Q: What surface does this nanobody cover on its target, the archaeal large ribosomal subunit protein eL14?
Target: MSAIEIGRVCVKTKGREAGKRCVVVDIIDKNFVIASGPKELTGIKRRRVNINHLEPTEEKINIKRNTTDEEIRELLEKEEKKT
Starting nanobody: QVKLQESGGGLVQPGGSLRLSCASSVPLSSFDELGWYRQAPGKQRELVAGIYDDGYTDYADSVKGRFTISRDDAKNTVFLQMNSLTTEDTAVYYCNAAKSERGRLVDYWGQGTQVTVSS

Modelled complex:
């Protein structure tokens, strides 16, 4: 099973944003991470998210903690366009 | 200049209740997220409860059902109602506010208020 870690692409499972994709950008503690869609790509702004409300996908991008939303968007768009 | 000031901490017996307050020097609407963290001796700081600009709330598993975060925008104040307290809840509690600026999350912190649960 894929782990929730920095760079992991996840799907939110609860709240108004349920079903939307986001990327883990930092780990706060055992209960919470910071995730970003980014907002411009998936509608999820950079925010604190309960780990139990995330379903990790097999997809992971290579980022450092607190990478900017612009860089994340670029990496995700690049992954989508691989042939 | 953002300032956050906590109050309401103190000594309480197990099973008791406390209500923490956090007054903000600026409107609460200027933040994307508000929350309460705590740090017990020898442990890492943990997020206890969060409230977002859209009213959504979330809690650490250990406090779910016992703690309630709320906000009063007219008073620029965030609250944490803590019920059914146990000794495991003993910690310094910190008010936190955060806003996203240019793809980064910027945090502001209060000074902390001590909560001690002891018989």

A: It covers several strands and their neighbouring loops. The target's Lys45, Arg46, Arg47 and Arg48 form a positively charged run, with Arg16, Phe32 and Ile34 also on this face. Nanobody numbering is sequential. Every structure and binding effect here is a computer prediction, not a measurement.

Q: What is the predicted effect on binding of E33Y, D58N, Y59T and L105Y together?

A: Negative, and the complex cannot be modelled reliably. The binder gives up CDR1 Glu33's salt bridge to target Arg48, and alters CDR2 Asp58 and Tyr59, which hydrogen-bond to target Asn50, and CDR3 Leu105, which rests on target Ile34. No single substitution can be blamed.

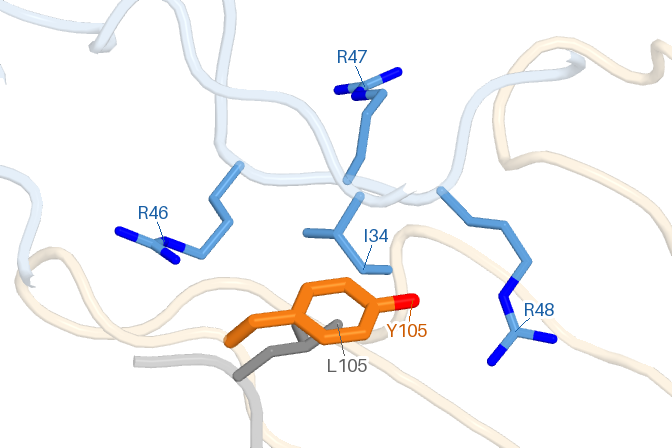
L105Y near Ile34 and Arg46, with the old side chain gray, the new one orange and target residues blue. These views use one predicted model apiece and draw its polar contacts as dashes; some don't hold up in repeat predictions, and the text doesn't count them.

Q: Is predicted binding diminished by D32Y with D54P?

A: Yes, and the binder's placement is uncertain. Its Asp32 in CDR1 and Asp54 in CDR2 pair with target Lys45 and Arg16, respectively. Neither replacement is charged, and proline may also strain the loop.

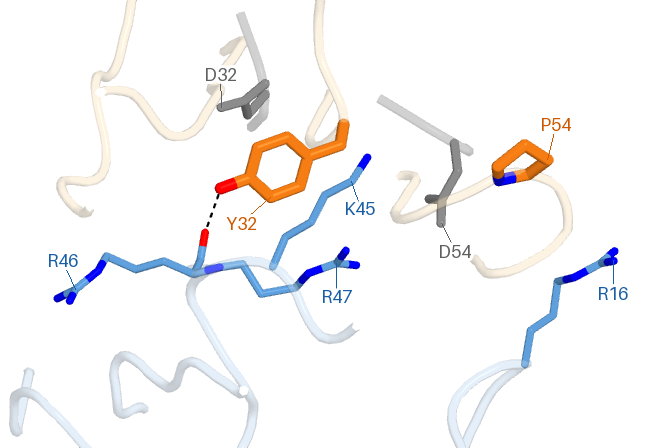
D32Y and D54P with target Arg16 and Lys45.

Q: I'm deciding whether to order Y52L with A98D. Should it bind better or worse than the working design?

A: Worse, by prediction, with no dependable structure. The binder's CDR2 Tyr52 lies against target Arg47 and hydrogen-bonds to the Arg48 backbone, a bond leucine's side chain cannot make. CDR3 Ala98 has no lasting target contact, but its replacement could matter too.

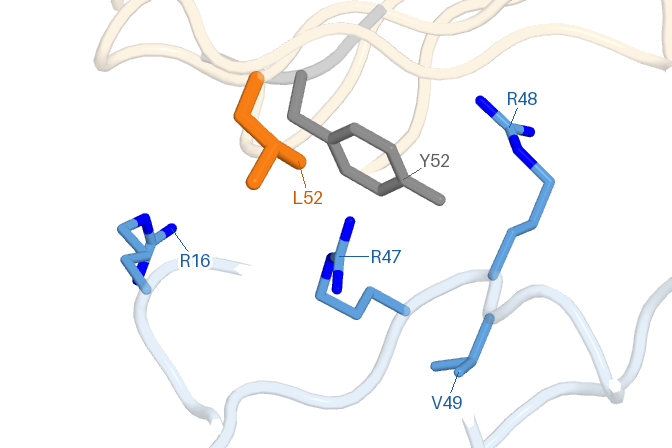
Y52L beside target Arg47 and Arg48.

Q: Is D32W with D58G worth it?

A: Probably not; binding is predicted to fall, and the docking is unclear. Tryptophan cannot form the salt bridge to target Lys45, and glycine removes the side chain that reaches target Phe32, Asn50 and His53.

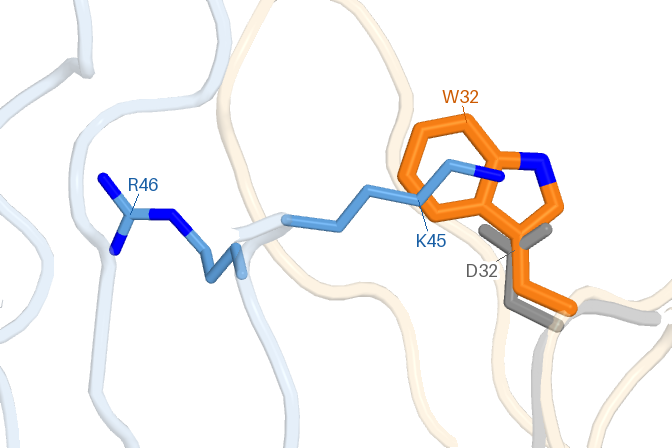
D32W near target Lys45 and Arg46.

Q: Pick the word for D107F's predicted binding: stronger or weaker?

A: Stronger, by a wide margin. The binder's CDR3 Asp107 makes no consistent contact, whereas phenylalanine settles against target Ile34 and Arg48. The ring probably covers exposed nonpolar surface, outweighing the lost hydrogen bond from framework Asp61 to target Asn52. This becomes the working design.

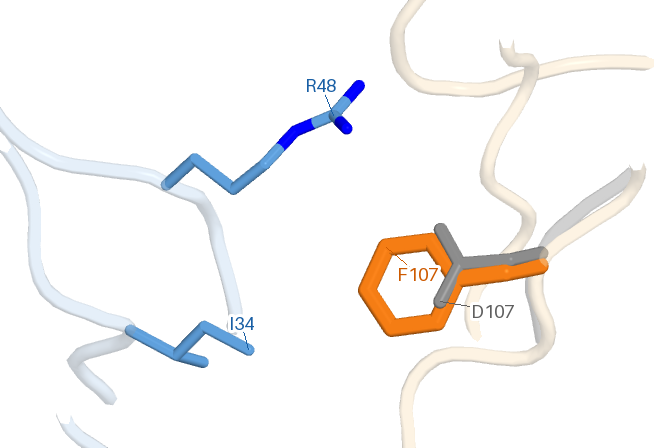
D107F with target Ile34 and Arg48.

Q: What effect is expected from S30R, E33Q and S100E?

A: Strongly negative. The binder's Gln33 still hydrogen-bonds to target Arg48 but loses the salt bridge, and Phe107 slips off that arginine. CDR3 Glu100 newly approaches target Asp69, a like charge. CDR1 position 30 stays out of steady contact, though arginine there adds positive charge opposite a positive surface.

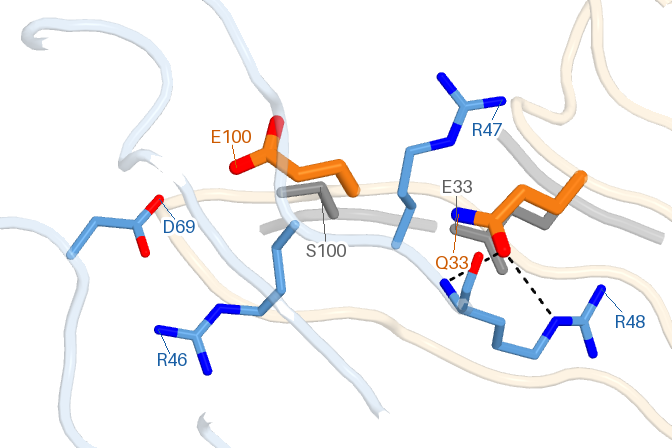
E33Q and S100E with target Arg48 and Asp69.

Q: Do Y52V, D58G and F107W diminish modelled binding?

A: Yes, greatly, leaving no trustworthy arrangement. The binder loses the Tyr52 and Asp58 side chains and their hydrogen bonds, while a larger ring must fit by target Ile34. Tryptophan cannot be judged separately.

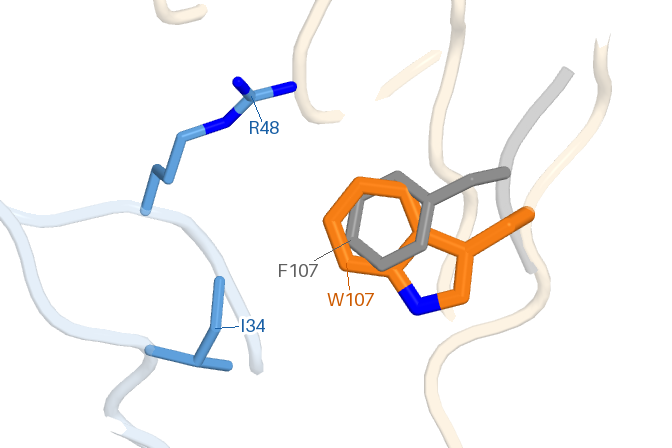
F107W with target Ile34 and Arg48.

Q: If I order Y52F, Y59D and L105E, should I expect better or worse binding?

A: Much worse is the prediction, and the binding mode is unresolved. Phenylalanine lacks the hydroxyl of binder Tyr52, while Tyr59 now only grazes the target. Glutamate puts a charge where binder Leu105 meets target Ile34, Arg46 and Arg47, which may suit the isoleucine poorly.

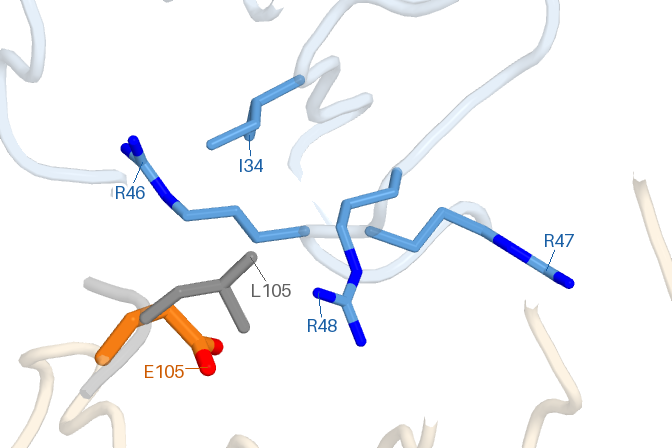
L105E, laid onto the earlier design's pose, with target Ile34, Arg46 and Arg47.

Q: I'm thinking about E33D, Y52M and D53Y. Worth it?

A: Probably not; a steep fall is predicted. The binder's Asp33 keeps the salt bridge to target Arg48 but makes less close contact. Met52 touches target Arg47 without tyrosine's hydrogen bond, and CDR2 Tyr53 gives up the salt bridge to target Lys45. Framework Tyr37's new contact with target Ile28 apparently cannot compensate.

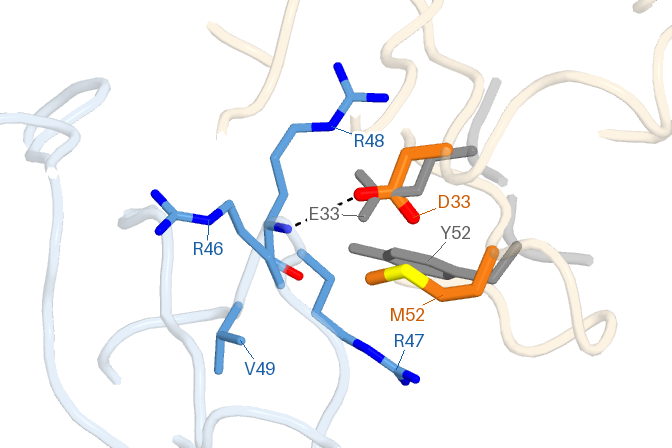
E33D and Y52M with target Arg47 and Arg48.

Q: Does E33D with D58Y and R104D come out stronger or weaker?

A: Neither; predicted binding is about equal, so the working design stays. The binder's Asp33 again pairs with target Arg48. Tyr58 stays on target Phe32 and trades hydrogen bonds with Asn50 and His53 for bonding to Arg48. CDR3 position 104 leaves target Thr68, while binder Asp32 and Tyr56 gain contacts. Gains and losses may cancel.

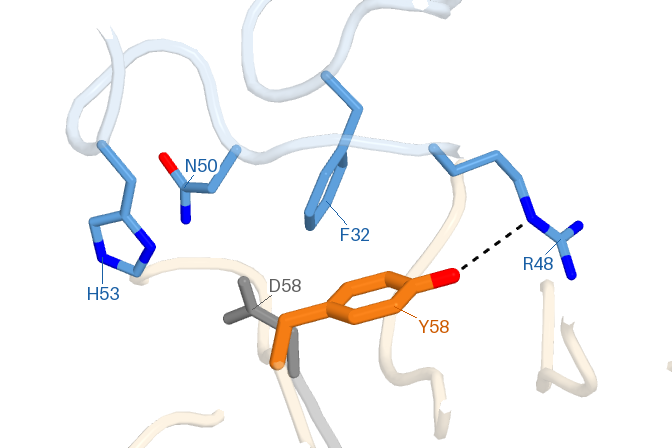
D58Y among target Phe32, Arg48, Asn50 and His53.

Q: What is the computed effect of E33Q alone?

A: Strongly negative, with no credible model of the complex. Glutamine is about glutamate's size but neutral, so this design appears to depend on the charge facing target Arg48.

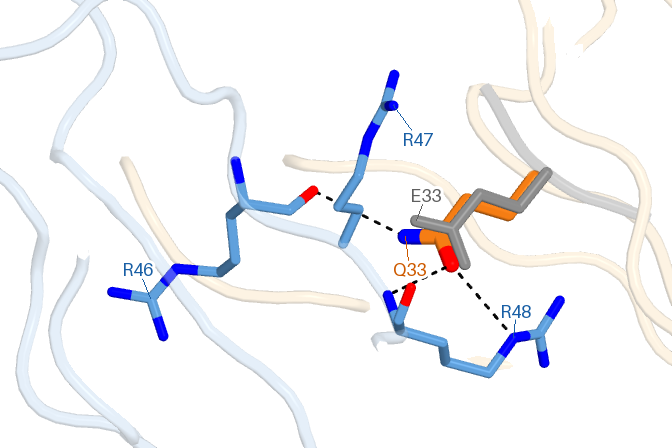
E33Q beside target Arg47 and Arg48.

Q: Is predicted binding diminished by E33Q, Y52D and S100E?

A: No; it is enhanced, and all three are carried forward. The binder's Gln33 keeps its backbone hydrogen bond to target Arg48, while Asp52 replaces tyrosine's contacts with salt bridges to Arg47 and Arg48. That relocated charge plausibly explains why glutamine is now tolerated. Binder Glu100 leans on target Lys45 and Arg46, despite nearby Asp69. Elsewhere, binder Asp53 switches from target Lys45 to Arg16, and Leu34's backbone bonds to target Arg48 as Tyr37 and Asn96 let go.

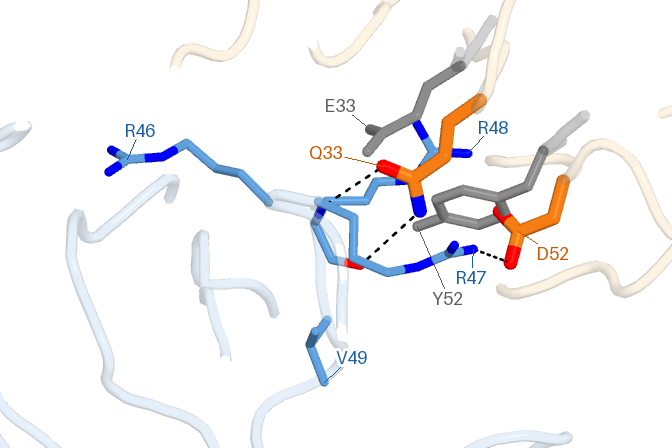
E33Q and Y52D with target Arg47 and Arg48.

Q: Would an order of L34Y, D54Y, E100W and R104Q bind better or worse?

A: Far worse, by prediction, with the binder's position in doubt. It sheds acids facing target Arg16 and Lys45 and enlarges CDR1 Leu34, whose contact is through its backbone. Binder Arg104 only brushes the target. Lost charge and added bulk are both plausible causes.

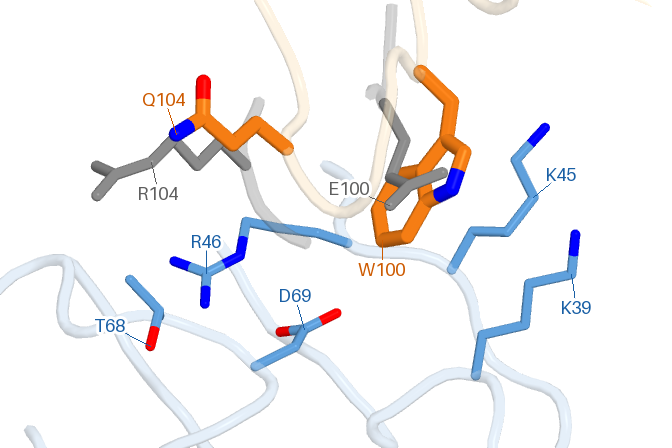
E100W and R104Q, laid onto the earlier design's pose, near target Lys45, Arg46 and Thr68.

Q: Is E100W with G103L worthwhile?

A: Probably not; a large drop is expected, and no reliable structure emerges. The binder's CDR3 Gly103 hydrogen-bonds through its backbone to target Arg46. Leucine could crowd that approach, as could tryptophan replacing Glu100 beside target Lys45.

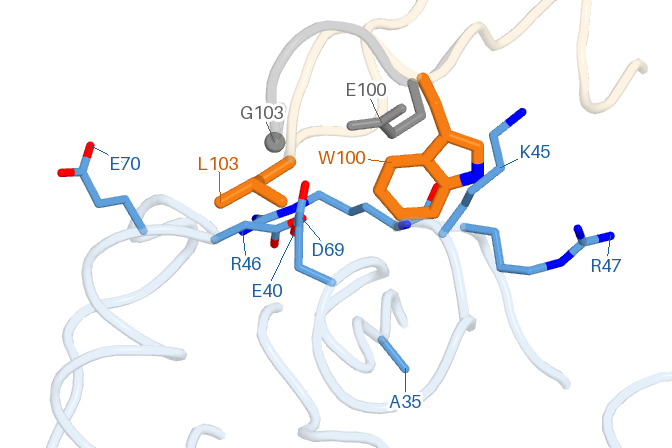
E100W and G103L, laid onto the earlier design's pose, near target Lys45, Arg46 and Asp69.

Q: Stronger or weaker for D53Y, D54Y and E100W?

A: Much weaker in the prediction, with an uncertain fit. The binder's Asp53 and Asp54 both pair with target Arg16, which tyrosines cannot do by charge. Every variant carrying E100W has fared badly, but always alongside other substitutions.

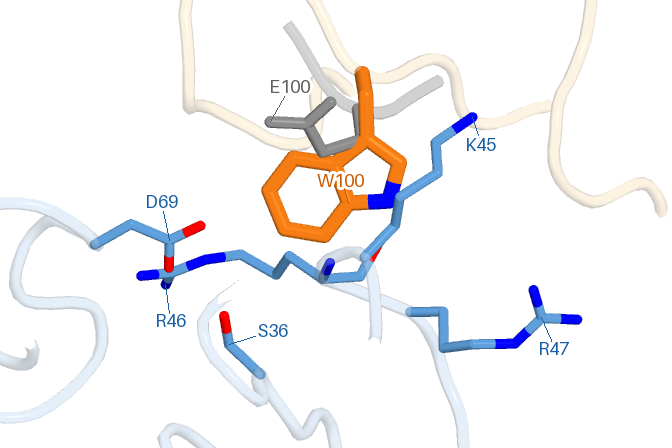
E100W, laid onto the earlier design's pose, near target Lys45 and Arg46.

Q: What is the predicted effect of D54Q?

A: Neutral, so it is not kept. The salt bridge to target Arg16 becomes a hydrogen bond, and binder Asp52 loses its bridge to target Arg48. Neither pairing appears indispensable here.

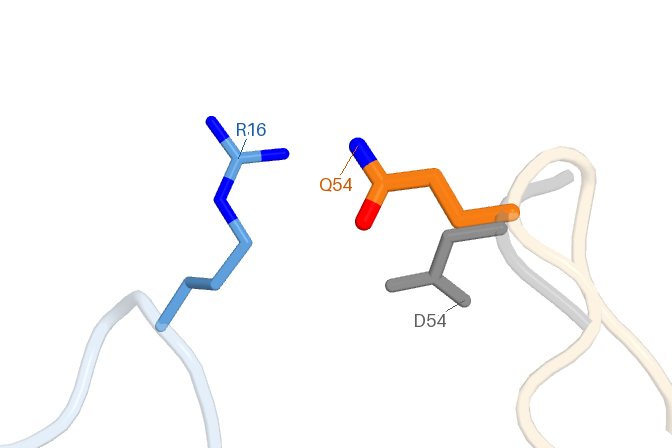
D54Q with target Arg16.

Q: Do E101Y and V106P diminish expected binding?

A: No; it is enhanced, and both join the working design. Neither CDR3 position touches the target steadily, before or after, so direct contacts do not explain the gain. Proline might stiffen the loop. Binder Arg104 meets target Thr68, though Lys99 nears the like-charged target Lys45, Asp53 releases target Arg16 and Glu100 leaves target Arg46.

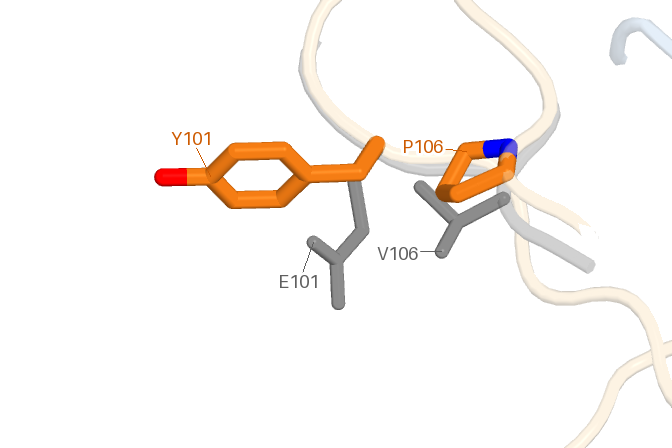
E101Y and V106P, with no target residue close enough to be drawn.

Q: I'm considering ordering G50D, I51T, D52S and Y56H. Better or worse?

A: Better; predicted binding improves, and these CDR2 substitutions are kept. Where glycine only skims target Arg48, binder Asp50 forms a salt bridge. Ser52 hydrogen-bonds to target Arg47 in place of aspartate's charge pairing, so the acid has effectively moved again. His56 settles against target Gly15, and Thr51 has no steady contact. Binder Asn96 regains target Arg48 and Ala60 and Asp61 engage target Asn31, while Asp54 loses its bridge to target Arg16 and Leu34 and Leu47 leave Arg48. The credit cannot be divided.

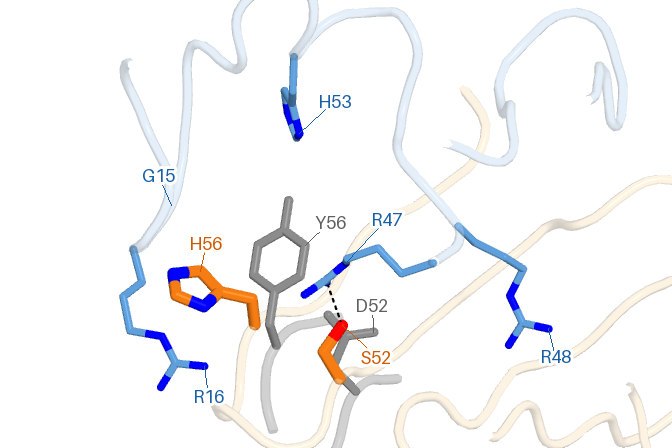
D52S and Y56H with target Gly15, Arg47 and Arg48.

Q: Which design is best overall?

A: The one from that step, predicted to bind far better than the start, with a confidently modelled interface. It carries E33Q, G50D, I51T, Y52S, Y56H, S100E, E101Y, V106P and D107F.
Final nanobody: QVKLQESGGGLVQPGGSLRLSCASSVPLSSFDQLGWYRQAPGKQRELVADTSDDGHTDYADSVKGRFTISRDDAKNTVFLQMNSLTTEDTAVYYCNAAKEYRGRLPFYWGQGTQVTVSS

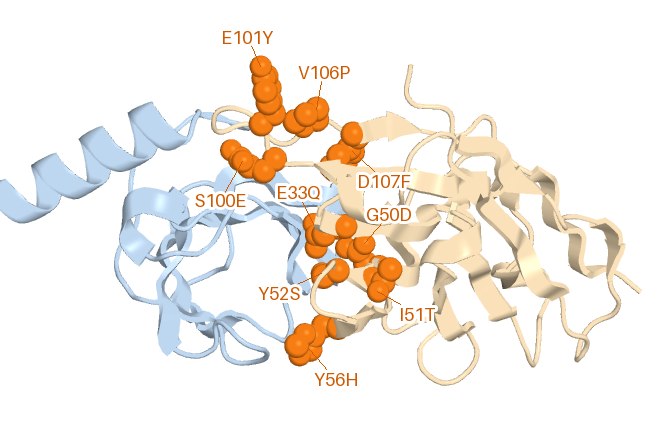
The final complex, with the target pale blue, the binder pale orange and side chains that differ from the start as orange spheres.

Q: What does this target want from a binder?

A: The predictions favor an acid near target Arg48, supplied from binder position 33, 52 or 50, with polar side chains at 33 and 52 to engage Arg47 and the Arg48 backbone. They also favor nonpolar cover on target Ile34, from binder Leu105 and especially Phe107, the only gain traced to a single substitution.

Around that core, the best design keeps Asp32 at target Lys45, Asp58 at target Asn50 and His53, and a small Gly103 at target Arg46. Salt bridges to target Arg16 look dispensable.

The predictions disfavor neutralizing Glu33 without supplying another acid nearby. Hydrophobic replacements at binder position 52, glycine at 58, and bulky aromatics at 32, 53, 54 or 100 also accompany weaker modelled binding, though each appears only in combination.